Scientist: The target is an HNH domain-containing protein from a marine sediment metagenome.

Target sequence: MKIRIDPLDKLFSEFIRRRAMVRVGGCERCLTPKVSYKQLQCSHFHGRSRKSVRWDEDNAVGLCYGCHQYLSSHPQEHLEWFKKHIGVSEFENLEGRMRQRGHPDKQLLTLYYKAQLEEIER

Starting binder: AKKEIKIIVKELIEILKFLKNNGDIFRFLLKIVMEIIRKLQISKSNEEIREILIELMEEILESQKEEKKI

Modelled complex:
Amino acid sequence: MKIRIDPLDKLFSEFIRRRAMVRVGGCERCLTPKVSYKQLQCSHFHGRSRKSVRWDEDNAVGLCYGCHQYLSSHPQEHLEWFKKHIGVSEFENLEGRMRQRGHPDKQLLTLYYKAQLEEIER
Amino acid sequence: AKKEIKIIVKELIEILKFLKNNGDIFRFLLKIVMEIIRKLQISKSNEEIREILIELMEEILESQKEEKKI
Repeated sequence: MKIRIDPLDKLFSEFIRRRAMVRVGGCERCLTPKVSYKQLQCSHFHGRSRKSVRWDEDNAVGLCYGCHQYLSSHPQEHLEWFKKHIGVSEFENLEGRMRQRGHPDKQLLTLYYKAQLEEIER
Repeated sequence: AKKEIKIIVKELIEILKFLKNNGDIFRFLLKIVMEIIRKLQISKSNEEIREILIELMEEILESQKEEKKI
């Protein structure tokens, strides 16, 4: 199945990468400092083909290129790291949402991530 | 029930304006909004509740932009 690009992808990616800068000042895995969110990548745990969680704030983290590539190549280590990173309770909630049917409400999600980005820029 | 929801939404807007200088509280309230969005995605949602939430979010965004102009 082909993944279509969506305008919400850009907004979501910027939020995730800026959130990483607020959380730790850089890569959320190796903690290497970055001067700008533009040096980070938005790493999805469940791939974008999983539409129920494609724009879920708990399904992504901001990583440097090296960590992003490493975890993509090591699925078991990715799972173990990610579960520890967001916590078991939040991970189980995410898994429940991933299994749900339905389409994300892109209008509401757009408004939500715009509000989150405005708050970060305060 | 609809009347109560509209009153709660309006009171939430006023609370958000009152607490605008406390980013942790504001982020917590945004997390509550996300939970509502998540519920609307999986149920045959009440369109009126969805429209109220859109109005709330648009007012939040306007309030955020007004603060930055100062």

All structures and binding effects discussed here are computed predictions rather than measurements.

What does K20E/I54V/L61V do to the binder?

Colleague: It is predicted to be strongly deleterious. Binder Ile54 and Leu61 both rest against target Leu111, whereas neither valine holds a contact, and the pose changes. Position 20 has no steady partner, so shortening the other two is the likelier cause.

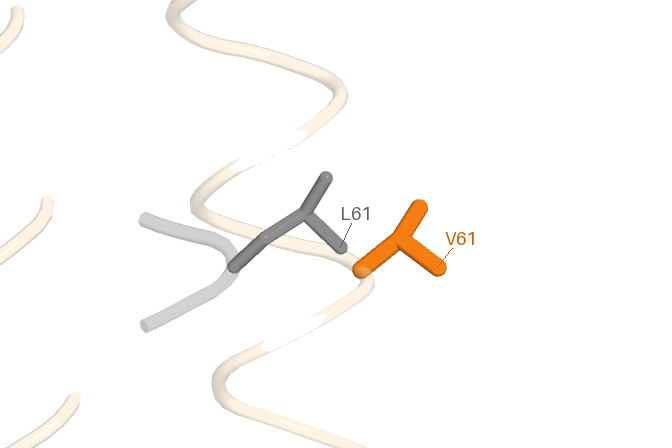
L61V with the old binder overlaid on the new pose, old side chain gray and new orange; target residues, otherwise blue, are too distant to appear. Dashes in these pictures mark polar contacts in a single prediction; the text goes by what most predictions agree on, which may be fewer bonds.

Scientist: What about I37L/L40R/L61I?

Colleague: This is also predicted to be strongly deleterious. Binder Ile37 originally meets target Leu108, Leu109 and Tyr112, but the mutant cannot be placed reliably, leaving the cause uncertain.

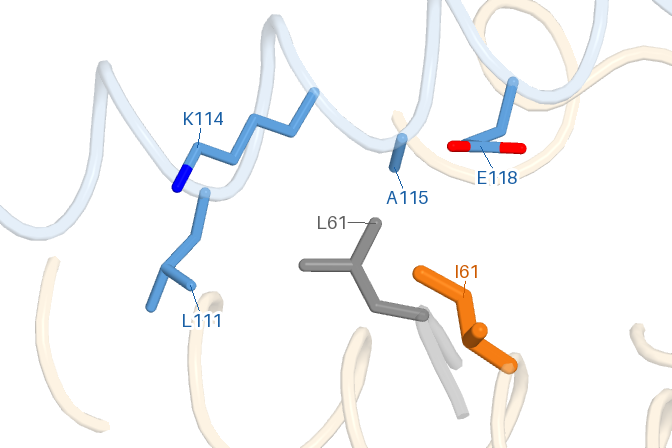
L61I overlaid on the earlier pose, near target Leu111, Lys114 and Ala115.

Scientist: And R38Y/K68W?

Colleague: The prediction is strongly deleterious. Binder Arg38 forms salt bridges with target Asp56 and Asp58, as does binder Lys68 with target Glu118 and Glu121. Tyrosine hydrogen-bonds to Asp56, while tryptophan finds no lasting partner. Both acidic patches probably prefer a positive charge.

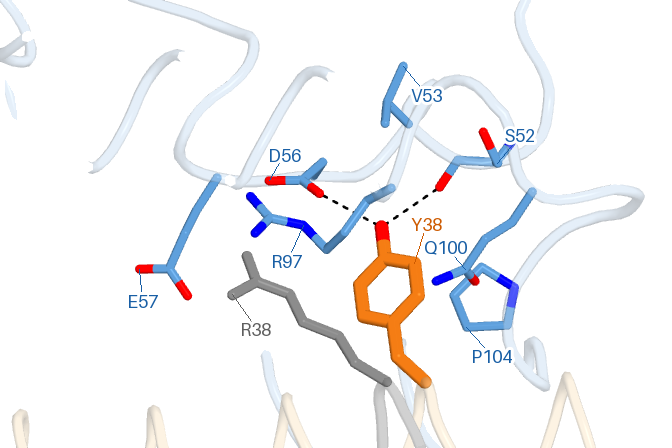
R38Y among target Ser52, Asp56, Arg97 and Pro104.

Scientist: How does M57L/K68R fare?

Colleague: It is predicted to be beneficial and becomes the working design. Binder Leu57 keeps methionine's contacts with target Leu111 and Tyr112, while binder Arg68 retains both salt bridges and adds packing against target Arg122. Either that addition or leucine's lower flexibility could help.

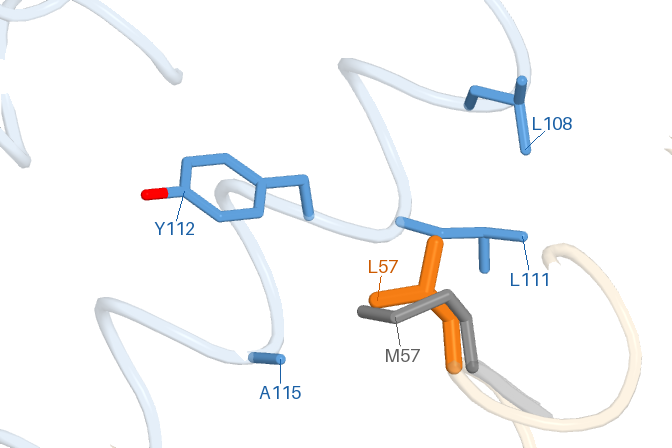
M57L beside target Leu111 and Tyr112.

Scientist: What happens with L30N/L61K?

Colleague: A strongly deleterious effect is predicted. Binder Leu30 lies against target Tyr112, Ala115 and Gln116; asparagine offers hydrogen bonds but packs only against Tyr112. Binder Lys61 loses leucine's hold on target Lys114 and Ala115. Stripping nonpolar cover from Ala115 may be the cost.

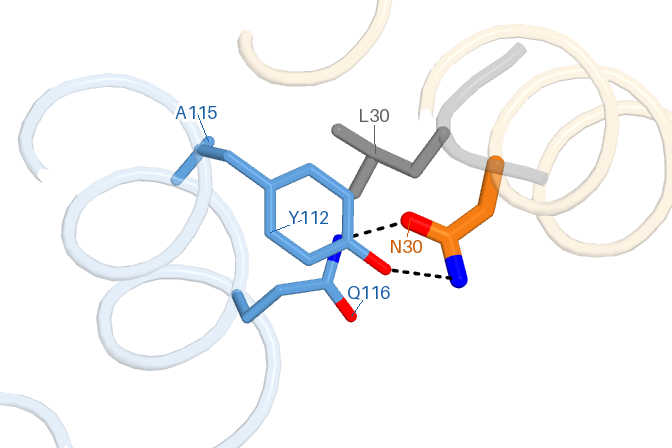
L30N facing target Tyr112, Ala115 and Gln116.

Scientist: And R27K/E67L?

Colleague: This pair is predicted to be beneficial and is carried forward. Binder Lys27 stays against target Glu119 without arginine's salt bridge, and binder Leu67 gives up glutamate's bridge to target Arg122. That arginine gains a hydrogen bond to the backbone of binder Gly23, which may compensate, though the contacts don't clearly explain the gain.

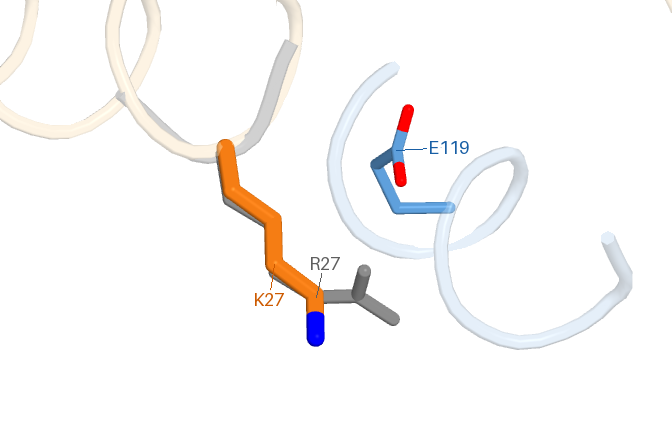
R27K next to target Glu119.

Scientist: What does V9L/I13Q/M34L do?

Colleague: It is predicted to be beneficial, so all three swaps join the working design. Binder Leu34 keeps methionine's contact with target Tyr112 and adds target Glu57. Binder positions 9 and 13 stay off the interface but could affect the fold, so the credit cannot be assigned.

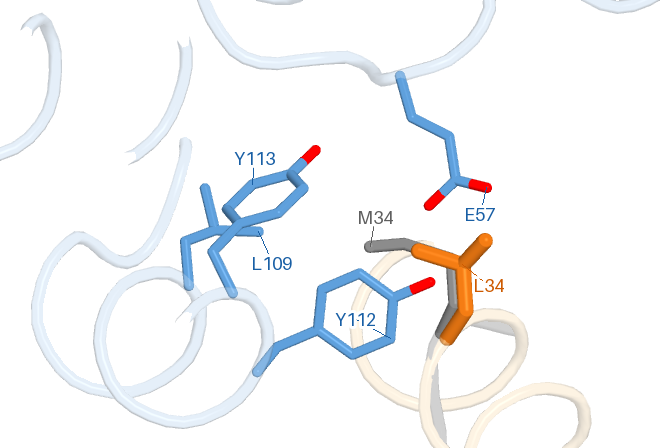
M34L near target Glu57 and Tyr112.

Scientist: How about L30A/I37M/R38Y?

Colleague: That mutant is predicted to be strongly deleterious. Binder Ala30 no longer reaches target Ala115 or Gln116, and binder Met37 leaves target Tyr112 for Pro104 and Asp105. Tyrosine again removes the aspartate salt bridges, so both packing and charge pairing may suffer.

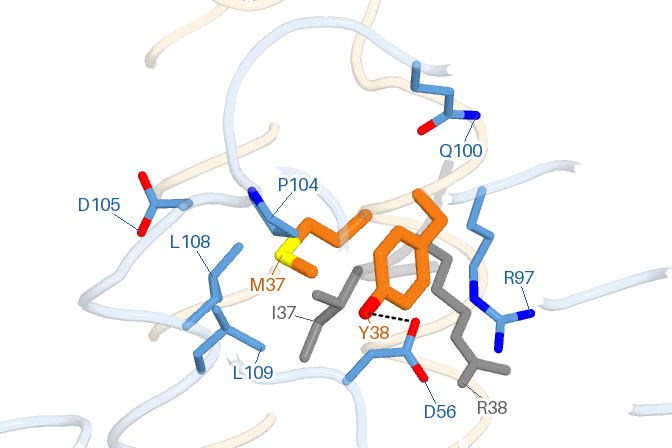
R38Y and I37M with target Asp56, Arg97, Pro104 and Leu108.

Scientist: And R38K/Q41L?

Colleague: Strongly deleterious, the prediction says. The pose shifts, and binder Lys38 pairs with target Glu57 and Asp58 instead of Asp56 and Asp58. Binder Gln41 had followed the target's Gly102–Pro104 loop, with a backbone hydrogen bond to His103. Leucine sits against target Leu108 and Tyr112 instead, perhaps preferring that greasier surface.

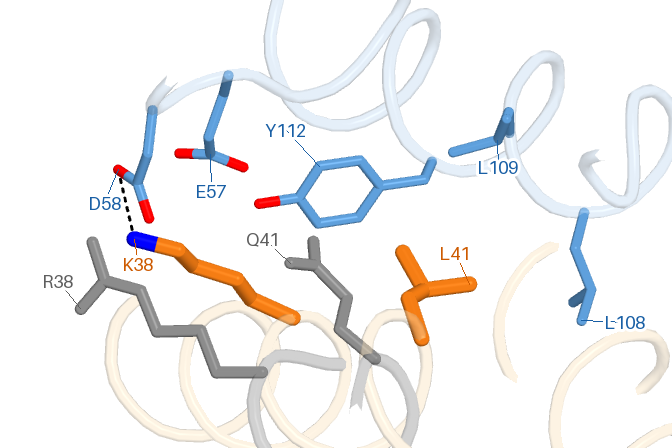
R38K/Q41L with the old binder overlaid on the new pose, near target Glu57, Asp58, Leu108 and Tyr112.

Scientist: What of R38K/K65E/R68E?

Colleague: It too is predicted to be strongly deleterious, and no dependable pose emerges. Binder Arg68 had paired with target Glu118, with binder Lys65 nearby, so glutamates there would plausibly be repelled.

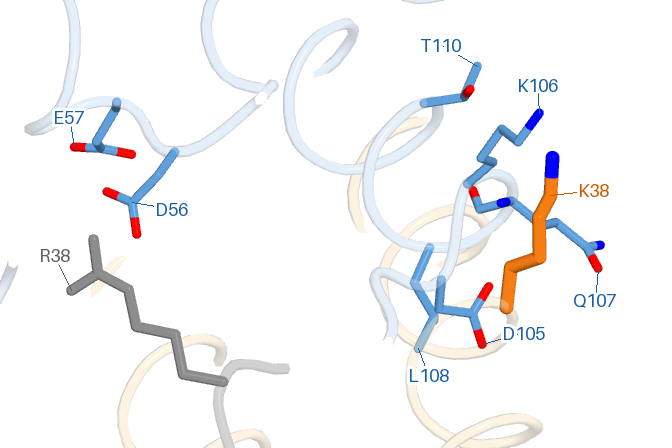
R38K overlaid on the earlier pose, with target Asp56, Glu57 and Asp105.

Scientist: How does L34K/Q41E/L61T come out?

Colleague: It is predicted to be neutral, so the working design stands. Binder Lys34 preserves leucine's packing and adds a salt bridge to target Glu57, while binder Glu41 keeps the loop contacts. Binder Thr61 only grazes target Ala115, so gains and losses may cancel.

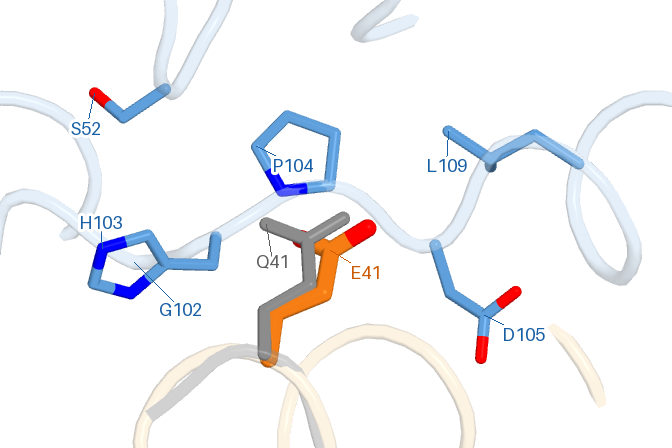
Q41E alongside target Gly102, His103 and Pro104.

Scientist: And I60S/R68K?

Colleague: The predicted effect is strongly deleterious. Binder Lys68 still pairs with target Glu118 and adds Glu121, while binder Ile60 had hardly any target contact to lose. However, binder Gly23 and Phe26 both release target Arg122, suggesting that serine might unsettle the binder's own helix packing.

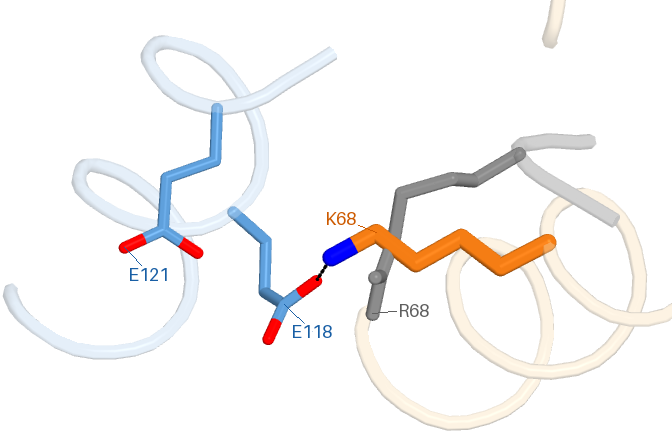
R68K with target Glu118 and Glu121.

Scientist: What about F26A/R68K?

Colleague: This is predicted to be deleterious, though less severely. Binder Phe26 spans target Glu119 and Arg122, whereas alanine reaches only Glu119. Lysine keeps the bridge to target Glu118, which points toward the missing ring, although neither swap is isolated.

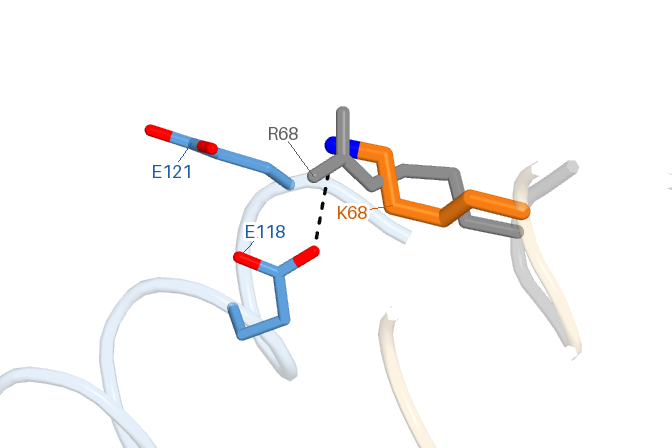
R68K near target Glu118 and Glu121.

Scientist: What does L34F/I37V give?

Colleague: A deleterious result is predicted. Binder Phe34 has the same partners as leucine, but binder Val37 retains only target Leu108, losing Leu109 and Tyr112. Valine is probably too short to cover this hydrophobic patch.

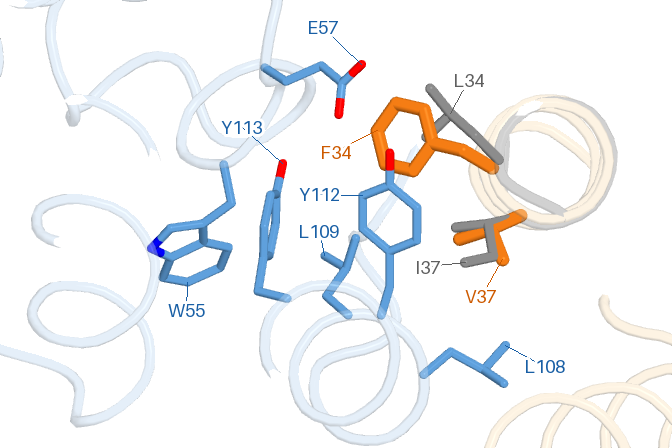
L34F/I37V among target Glu57, Leu108, Leu109 and Tyr112.

Scientist: And R38K/Q41N/E58A?

Colleague: Together they are predicted to be deleterious. Binder Lys38 trades target Asp56 for Glu90, binder Asn41 leaves its loop contacts to hydrogen-bond with target Gln100, and binder Ala58 scarcely reaches target Leu111. Any of these could contribute.

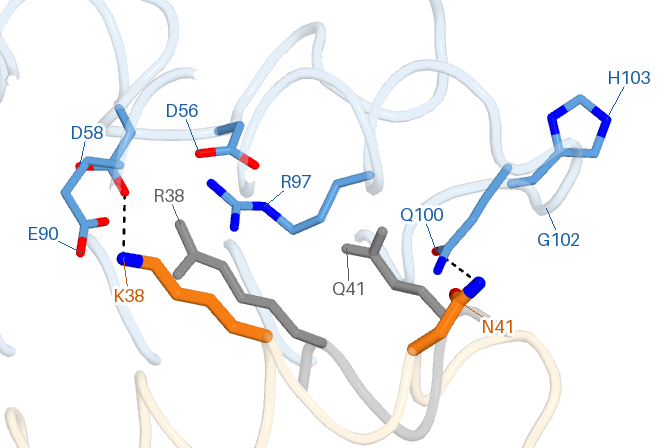
R38K and Q41N with target Asp56, Asp58, Glu90 and Gln100.

Scientist: How does I37L/L53V/Q64D do?

Colleague: It is predicted to be strongly deleterious, with no trustworthy pose to inspect. In the working design, binder Ile37 and Leu53 share target Leu108, and binder Gln64 hydrogen-bonds to target Glu119 and the Ala115 backbone. Aspartate may be unwelcome in that acidic neighbourhood.

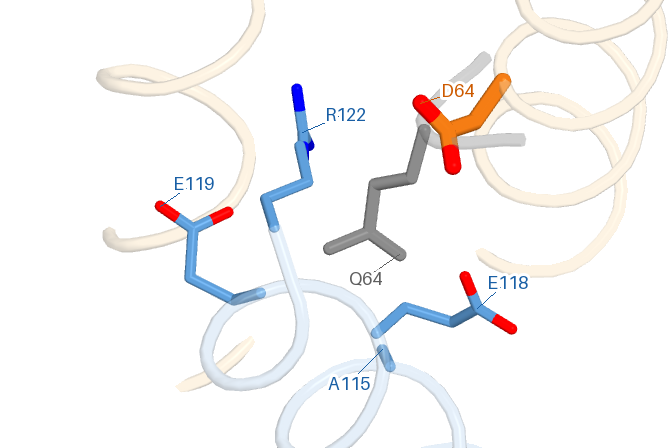
Q64D with target Ala115, Glu118 and Glu119.

Scientist: What happens with K27E/L40H/Q41N?

Colleague: The prediction is neutral, and the swaps are not kept. Binder Glu27 largely withdraws from target Glu119, while binder His40 gains a hydrogen bond to target Asp105, possibly offsetting that. Here binder Asn41 keeps the backbone bond to target His103, so asparagine can evidently fit this loop.

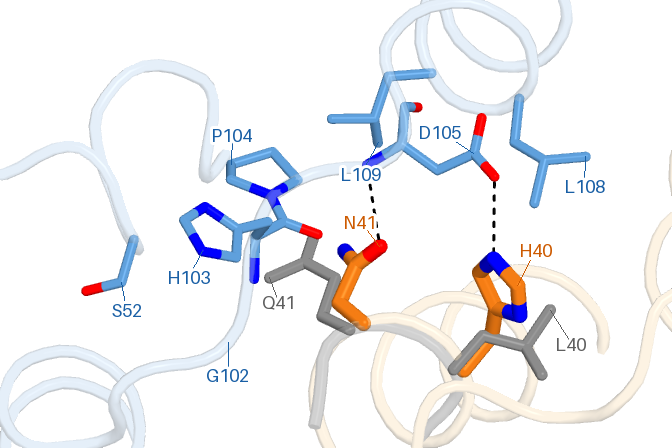
Q41N and L40H beside target His103, Pro104, Asp105 and Leu108.

Scientist: And F26H/K65I?

Colleague: It is predicted to be neutral, leaving the working design unchanged. Binder His26 replaces phenylalanine's packing with a hydrogen bond to target Glu119, perhaps an even trade. Binder position 65 merely brushes target Glu118 either way.

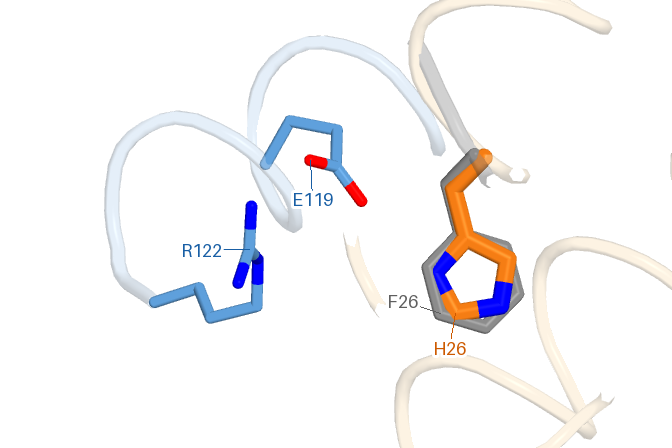
F26H near target Glu119 and Arg122.

Scientist: What about R50K/L57A?

Colleague: This mutant is predicted to be strongly deleterious, and its placement is unresolved. Binder Arg50 had a salt bridge to target Asp105 and a hydrogen bond to Gln107, while binder Leu57 covered target Leu111 and Tyr112. Alanine probably leaves a gap, and lysine may not reproduce arginine's bonds.

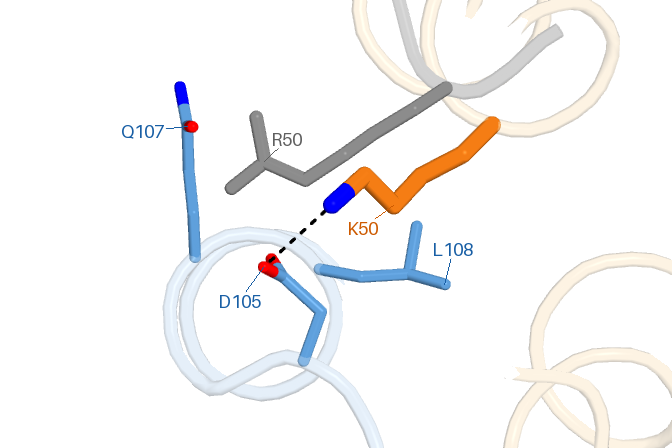
R50K overlaid on the earlier pose, near target Asp105, Gln107 and Leu108.

Scientist: Which design is best overall?

Colleague: The one combining M57L/K68R, R27K/E67L and V9L/I13Q/M34L. It is predicted to be far better than the start, with a confidently modelled interface.

Final binder: AKKEIKIILKELQEILKFLKNNGDIFKFLLKIVLEIIRKLQISKSNEEIREILIELLEEILESQKELRKI

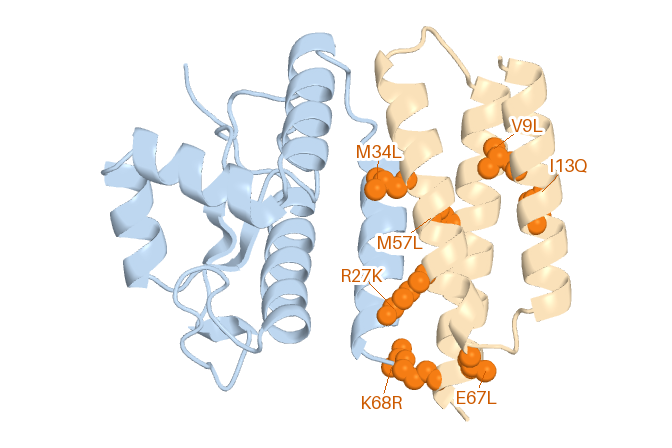
The final complex, target pale blue and binder pale orange, with side chains that differ from the start as orange spheres.

Scientist: So what does this target want from a binder?

Colleague: The predictions favor a hydrophobic face on the binder's second and third helices, laid along the target helix from Leu108 to Gln116. Binder Leu30, Ile37, Leu53, Ile54 and Leu57 supply it. Around them, binder Arg38 pairs with target Asp56 and Asp58, binder Arg50 with target Asp105, and binder Arg68 with target Glu118, while binder Gln64 adds hydrogen bonds.

Other binder positions look more flexible: 41 suits a polar side chain that follows the His103 loop, 26 accepts phenylalanine or histidine, and 34 accepts leucine or lysine. At 61, leucine is the safer choice, although threonine appears in a neutral mutant.

Because the swaps come in groups, these preferences are inferences. Still, the predictions argue against shrinking the central hydrophobic residues, making binder Leu30 or Ile60 polar, placing acids at binder positions 64, 65 and 68, or replacing Arg38, even with lysine.